Q: What is the target, and where does the antibody sit?

A: The target is a PaaI family thioesterase from Eubacteriales. The site spans a helical stretch, several strands and nearby loops. All structures and binding effects here come from prediction, not laboratory measurement.

Q: Here is the target: MQSKDKVRERMEDITKEIRNNKTVNMNSLLSPEPYGYDEDNLSAQIRFVRKDWERNERGEIHGGAISAMFDTAMGMTVLAYSDSEGVSTADLSVSFIRPFLGDSYIVKTEIIHLGRSLVRVRATAYDEGNGKALASATSNFVHVK

And the starting antibody Fv: VH: QVQLQHSGGGLEQPGGSLRISCAASGFTVEDNDMSWVRQAPGKGLQWVSTIKFFFGVKHYADSVRGRFTVSRDTSKNMVYLQMNSLRVEDTALYYCVKRRGGSEFWGQGTLVTVSS VL: DIQMTQSPATLSVSPGETVTLSCRASQSVNNKLAWYRHKAGQAPMILVSGASNRQSGAPARFSGSGYGTEFTLTITSLQSEDFAVYYCLQRYGLSSTFGQGTKVEVK

Backbone model:
Amino acid sequence: MQSKDKVRERMEDITKEIRNNKTVNMNSLLSPEPYGYDEDNLSAQIRFVRKDWERNERGEIHGGAISAMFDTAMGMTVLAYSDSEGVSTADLSVSFIRPFLGDSYIVKTEIIHLGRSLVRVRATAYDEGNGKALASATSNFVHVK
Amino acid sequence: QVQLQHSGGGLEQPGGSLRISCAASGFTVEDNDMSWVRQAPGKGLQWVSTIKFFFGVKHYADSVRGRFTVSRDTSKNMVYLQMNSLRVEDTALYYCVKRRGGSEFWGQGTLVTVSS
Amino acid sequence: DIQMTQSPATLSVSPGETVTLSCRASQSVNNKLAWYRHKAGQAPMILVSGASNRQSGAPARFSGSGYGTEFTLTITSLQSEDFAVYYCLQRYGLSSTFGQGTKVEVK
Repeated sequence: MQSKDKVRERMEDITKEIRNNKTVNMNSLLSPEPYGYDEDNLSAQIRFVRKDWERNERGEIHGGAISAMFDTAMGMTVLAYSDSEGVSTADLSVSFIRPFLGDSYIVKTEIIHLGRSLVRVRATAYDEGNGKALASATSNFVHVK
Repeated sequence: QVQLQHSGGGLEQPGGSLRISCAASGFTVEDNDMSWVRQAPGKGLQWVSTIKFFFGVKHYADSVRGRFTVSRDTSKNMVYLQMNSLRVEDTALYYCVKRRGGSEFWGQGTLVTVSS
Repeated sequence: DIQMTQSPATLSVSPGETVTLSCRASQSVNNKLAWYRHKAGQAPMILVSGASNRQSGAPARFSGSGYGTEFTLTITSLQSEDFAVYYCLQRYGLSSTFGQGTKVEVK
């Protein structure tokens, strides 16, 4: 007897929709990859491969692109753990700790409060190669009908 | 130098349980993605499970999800595959695979036979 | 799981020929595609990762290409050790999937 994991199915559906989307938009340019999830902690891990368009003049990932990675990863997490068909970002606060110089990054998300109207999420971005924390973020999301 | 030593293979009955192991030397298991890949007699390769370097995230093939559990023991530098509710189709040679970046190393494999 | 389909199933060729093997994914896997050579009685050997990155120890006659759903492995000037079974493997997302294999055999 097997049971299927609803969070796994929703993460796969979300990423399949992004991969199948031929339109150039933020999500298709960021190209998030599902990396893992932990239902007990309302957590997900989303992988981002470094893209050339994301660089600032020093060759580091631009703070705006990092903020977009957080927004996408946390939004995907809310969609995976809720019955919502859509979410909107109400706020996003990002703290940059170290420059993003690696080839890929893991954003580890955790839902702090899963409400009927409001979902609060925390996240940390790590360098995939060395495991160091590079930035952190907090955000509130609202459900879109 | 990298080495992977297999143990724990053998014969089991359908519905039974078995744990197979992979002892690593020359690298640290928690710094690598560690995978199990199997090949049934006369069949192709089948990926079974991976425990990722990053926070020990675990992935499973659909055919084994809910029945198999991958784990690692950092103090012994070991990777395990706990196989429960065994089926005849789980009969295969099981490889332990180390991967970091583009680099890979395969063990010699251990045979698991499930028959009544 | 994402399905991987390899073609042809069997390829009969002479040493020295150039061959191309194909692998198709049921969904985009971006460039998360590897190729392996598997000789009987030996562990599989990775040849290419990231669709086109030839791996350490893989002979220069192997080259991979592709992105999304369509991938190829080309073997130029086929050598005696190249008569084996070849697999593609996708590593996108939460799972990995091997193709069913292509057997390359001597004509």

How are residues named?

A: Numbering is sequential along each chain. Antibody residues carry VH or VL; all others are the target's.

Q: In round one, what does VL K32R do to target engagement?

A: Much stronger engagement is predicted, so it is kept. In CDR-L1, lysine forms a salt bridge with E33 near the positively charged R47. Arginine keeps that arrangement and also packs against E33, while VH F54 gains contact with G131. Its broad, flat charged group may fit against E33 better.

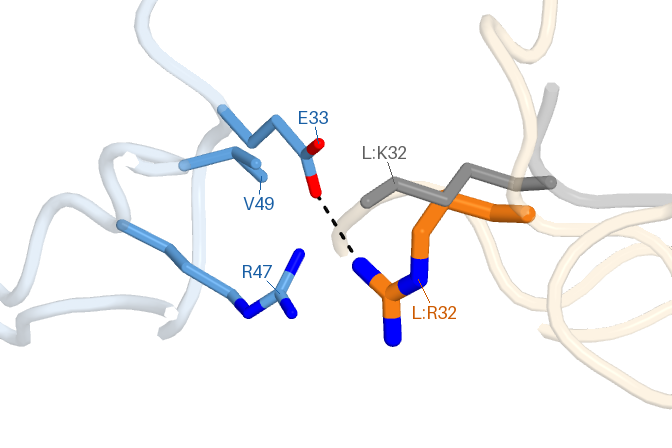
VL K32R beside E33, R47 and V49, with the old side chain gray, the new one orange and target residues blue. These views use one predicted model apiece and draw its polar contacts as dashes; some don't hold up in repeat predictions, and the text doesn't count them.

Q: Which way does binding move with VH H59L?

A: Neither way in the prediction, so histidine stays. This CDR-H2 residue hydrogen-bonds to the backbone of Y35, whereas leucine only grazes that residue. VH V57 also loses its packing on Y35, but VH K52 gains a hydrogen bond to that backbone, which may compensate.

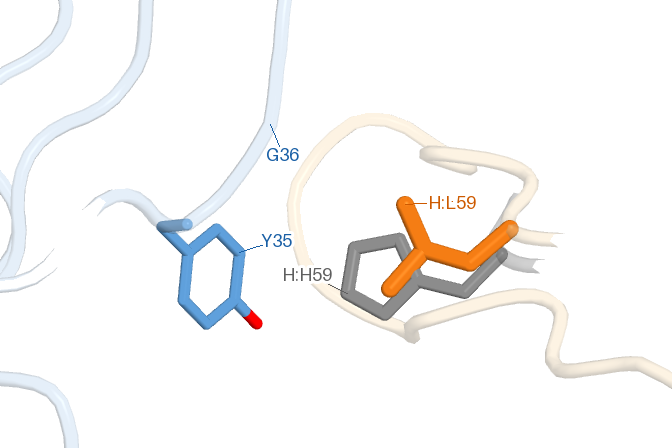
VH H59L beside Y35 and G36.

Q: Would VL Y92E mature affinity?

A: No, it erodes predicted affinity and is dropped. The CDR-L3 tyrosine lies against R19, E33 and P34, hydrogen-bonding to R19 and the P32 backbone. Glutamate trades this for a salt bridge with R19 and puts negative charge near E33. VL Q27 and VL S28 also lose hydrogen bonds to R19. Lost packing and repulsion probably outweigh the new bridge.

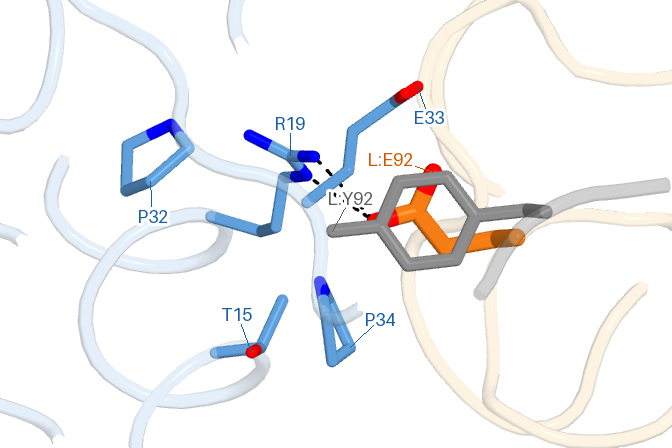
VL Y92E among T15, R19, P32, E33 and P34.

Q: What follows for engagement from VH F53N + VL R32I?

A: Predicted engagement is much weaker, and neither is kept. Beforehand, VH F53 in CDR-H2 just brushes E128, while VL R32 packs and pairs its charge with E33. The variant cannot be placed reliably, so its contacts are unknown. Losing the salt bridge is a plausible cause, but neither change is isolated.

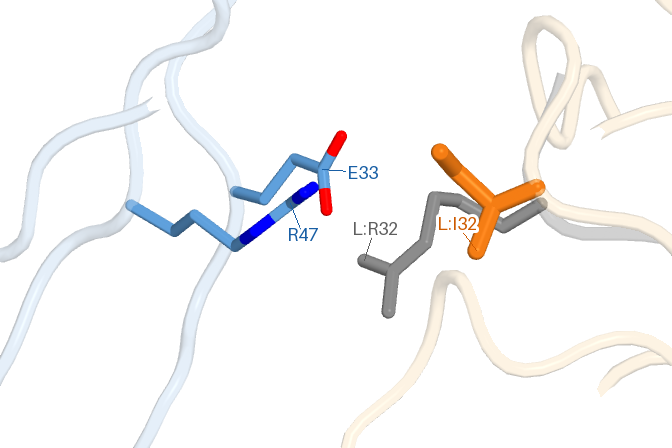
VL R32I near E33 and R47, with the variant laid onto the earlier design's pose.

Q: In which direction does VL S28R + VL G93N take binding?

A: Sharply downward in the prediction, so both are discarded. VL S28 in CDR-L1 rests against R19 and hydrogen-bonds to it through its own backbone; VL G93 in CDR-L3 hardly reaches P34. No dependable pose emerges for the variant. Arginine might repel R19, or the loop might need glycine's flexibility.

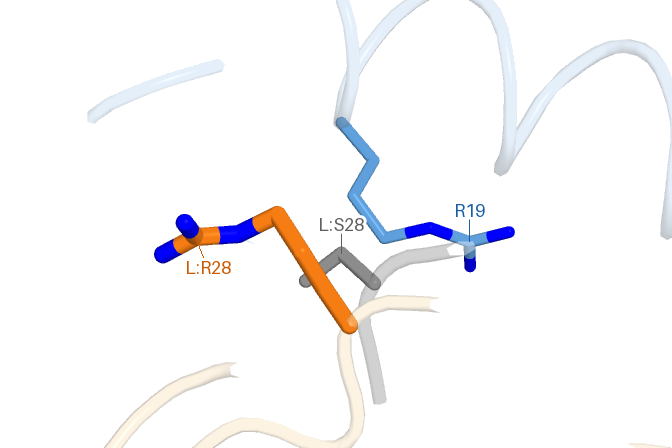
VL S28R beside R19.

Q: Does VH K52H + VH F54L + VL Y92F count as affinity-maturing?

A: Yes, predicted affinity improves, making this the best design so far. In CDR-H2, VH H52 packs against Y35 as lysine did. VH L54 keeps I106 but gives up Y35, Y126 and G131. VL F92 loses tyrosine's hydrogen bonds yet still covers R19, E33 and P34, suggesting that the ring matters more than the hydroxyl. VL N30 gains a hydrogen bond to E33, and VL S28 loses its packing on R19. These contacts do not clearly explain the gain, and no single change can take credit.

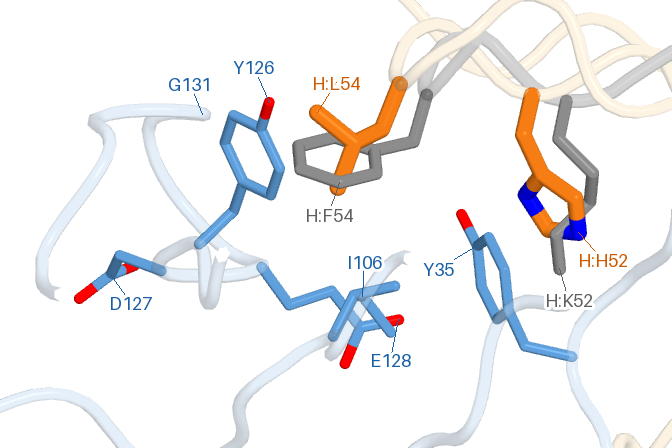
VH F54L and VH K52H with Y35, I106, Y126, G131 and neighbouring target residues.

Q: How does VH F55V affect engagement?

A: It is expected to be much weaker, so phenylalanine stays. That CDR-H2 ring spans Q45, I106, K108 and Y126 on the strands, while valine reaches only the last two. Contacts appear elsewhere, including VH L54 with Y126 and VH V57 with Q45, but apparently cannot replace one large side chain covering the patch.

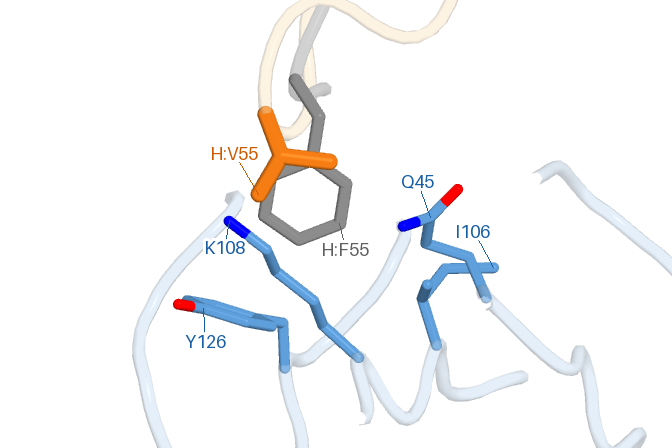
VH F55V against Q45, I106, K108 and Y126.

Q: Does binding go up or down with VH H52F?

A: Computed binding holds about level, and histidine remains. Either ring packs against Y35, as lysine did earlier, so the position seems tolerant. A backbone hydrogen bond from VH L54 to Y35 appears, while the bond from VL N30 to E33 disappears.

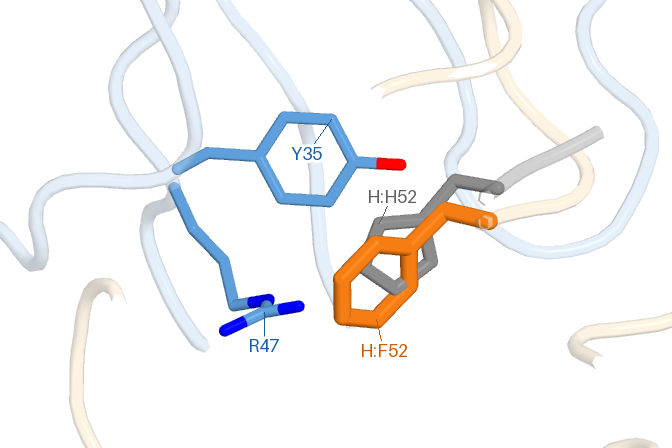
VH H52F beside Y35 and R47.

Q: Would VH F55Y + VL G93P mature affinity?

A: No, predicted affinity erodes severely, and both are dropped. The changes alter the ring covering Q45, I106, K108 and Y126 and the glycine skimming P34. The variant's placement is too uncertain to give contacts. The hydroxyl may fit poorly, or proline may distort CDR-L3; this round cannot separate them.

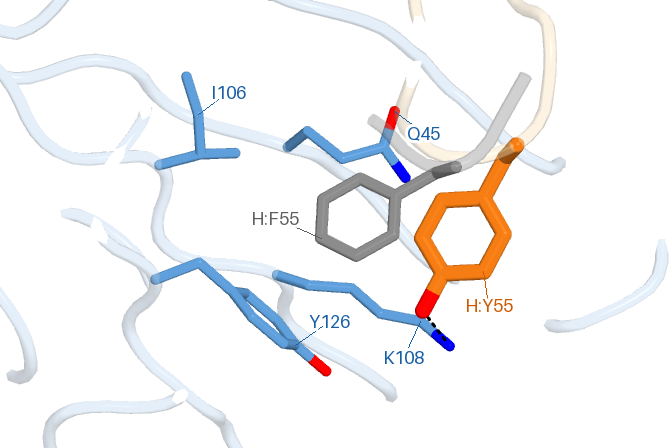
VH F55Y with Q45, I106, K108 and Y126.

Q: What is the consequence of VL N31G + VL L94F for engagement?

A: Stronger engagement is predicted, and both carry forward. VL N31 in CDR-L1 only brushes V49, and glycine makes no lasting contact. In CDR-L3, VL L94 touches R8, E12, P34, Y35 and Y37; phenylalanine keeps these and adds M11 and G36. VL S28 also regains its packing on R19. Better filling between helix and strand is a plausible explanation, though the glycine may contribute.

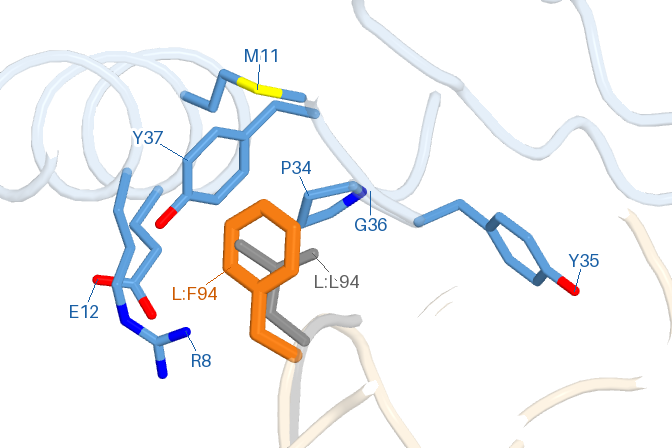
VL L94F among R8, M11, E12, P34, Y35, G36 and Y37.

Q: Which way does binding go with VH F55Y alone?

A: Steeply downward in the prediction, so it is rejected. Tyrosine keeps K108 and Y126 and adds a hydrogen bond to Y126, but loses Q45 and I106, just as valine did. VL N30 also loses its hydrogen bonds to S31 and E33. Size alone seems insufficient: the hydroxyl may keep the ring from settling across the whole patch.

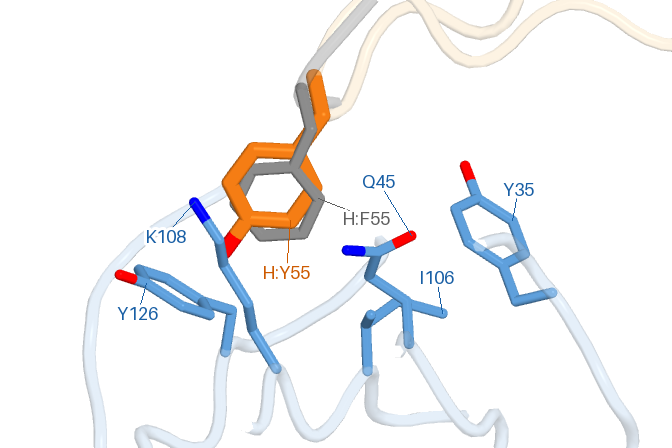
VH F55Y beside Y35, Q45, I106, K108 and Y126.

Q: Is VL R91N an affinity-maturing change?

A: No, modelled affinity stays about flat, and arginine is retained. Neither residue makes a stable target contact from this CDR-L3 position, which fits the outcome.

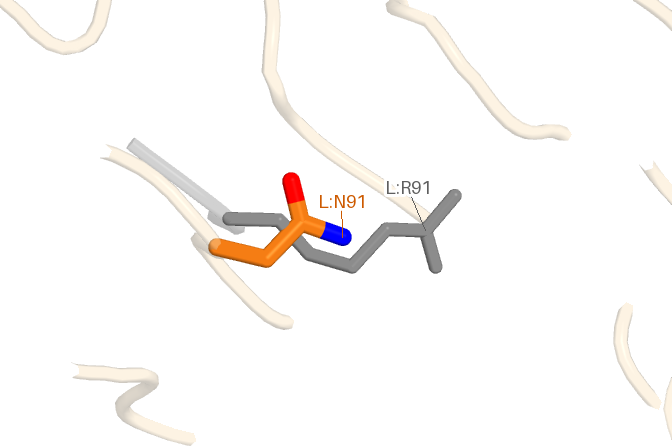
VL R91N, with no target residue close enough to be drawn.

Q: What does VL S28E mean for engagement?

A: Little change is predicted, so serine stays. Its packing and backbone hydrogen bond with R19 give way to a glancing touch, with no salt bridge despite the opposite charges. VL N30 swaps its bonds to S31 and E33 for one to K51, VH F53 reaches N130, and VH L54 hydrogen-bonds to Y35. Gains and losses may cancel.

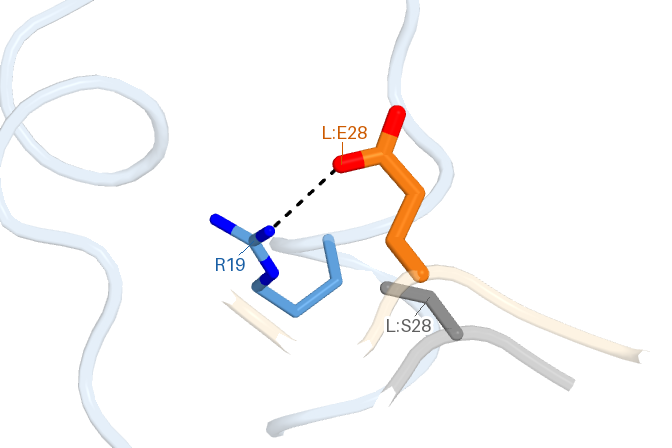
VL S28E beside R19.

Q: Where does VH R100Y + VL R32Y + VL F92E take binding?

A: Far downward in the prediction, and none is kept. VH R100 in CDR-H3 hydrogen-bonds to the G129 backbone, whereas tyrosine only skims G129 and N130. VL Y32 keeps arginine's packing on E33 and R47, adds V49 and removes the like charge near R47. VL E92 forms a salt bridge with R19 but loses P34 and brings negative charge to E33, while VL Q27 and VL S28 lose their bonds to R19. That echoes VL Y92E, although any of the three changes could contribute.

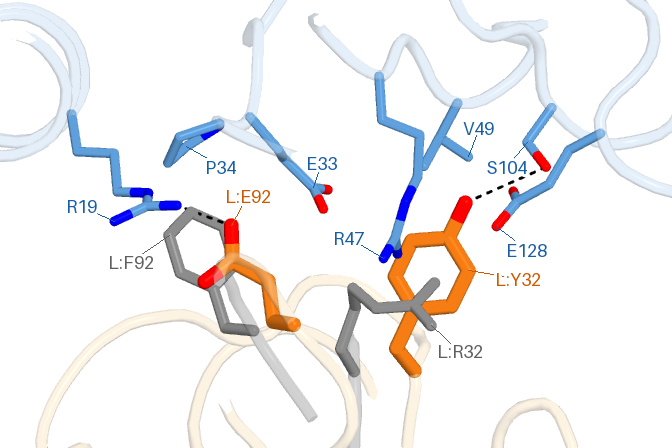
VL R32Y and VL F92E with R19, E33, P34, R47, V49 and nearby target residues.

Q: Which design is best overall?

A: The one carrying VH K52H + VH F54L + VL N31G + VL K32R + VL Y92F + VL L94F. It is predicted to bind far better than the start, with a confidently modelled interface.

Its sequence is: VH: QVQLQHSGGGLEQPGGSLRISCAASGFTVEDNDMSWVRQAPGKGLQWVSTIHFLFGVKHYADSVRGRFTVSRDTSKNMVYLQMNSLRVEDTALYYCVKRRGGSEFWGQGTLVTVSS VL: DIQMTQSPATLSVSPGETVTLSCRASQSVNGRLAWYRHKAGQAPMILVSGASNRQSGAPARFSGSGYGTEFTLTITSLQSEDFAVYYCLQRFGFSSTFGQGTKVEVK

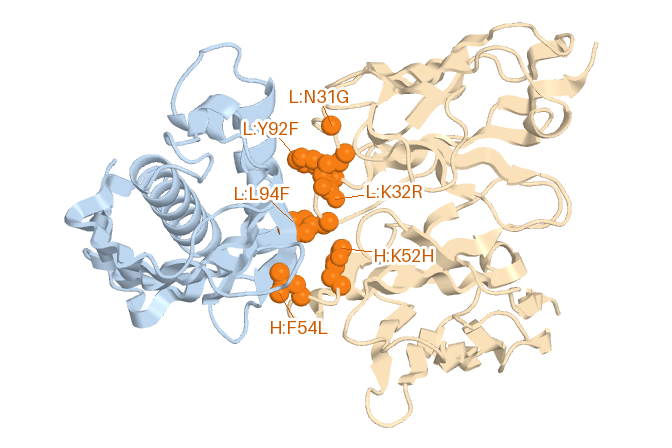
The whole final complex, with the target pale blue, the antibody pale orange and side chains that differ from the start as orange spheres.

Q: What does this target want from a binder?

A: The predictions favor phenylalanine at three places: VH 55 across Q45, I106, K108 and Y126; VL 92 over R19, E33 and P34, where tyrosine also packs; and VL 94 between helix and strand. Both VL phenylalanines arrive with other changes, so their individual benefit is inferred. The clearest single gain is arginine at VL 32, beside E33. Hydrogen bonds from VL Q27, VL S28, VL N30, VH H59 and VH R100 surround these anchors, while VH 52, VH 59 and VL 91 tolerate the substitutions tried.

The predictions disfavor valine or tyrosine at VH 55 and glutamate at VL 92, even where a new polar bond forms. More tentatively, they warn against combinations that replace VL R32 or VL G93.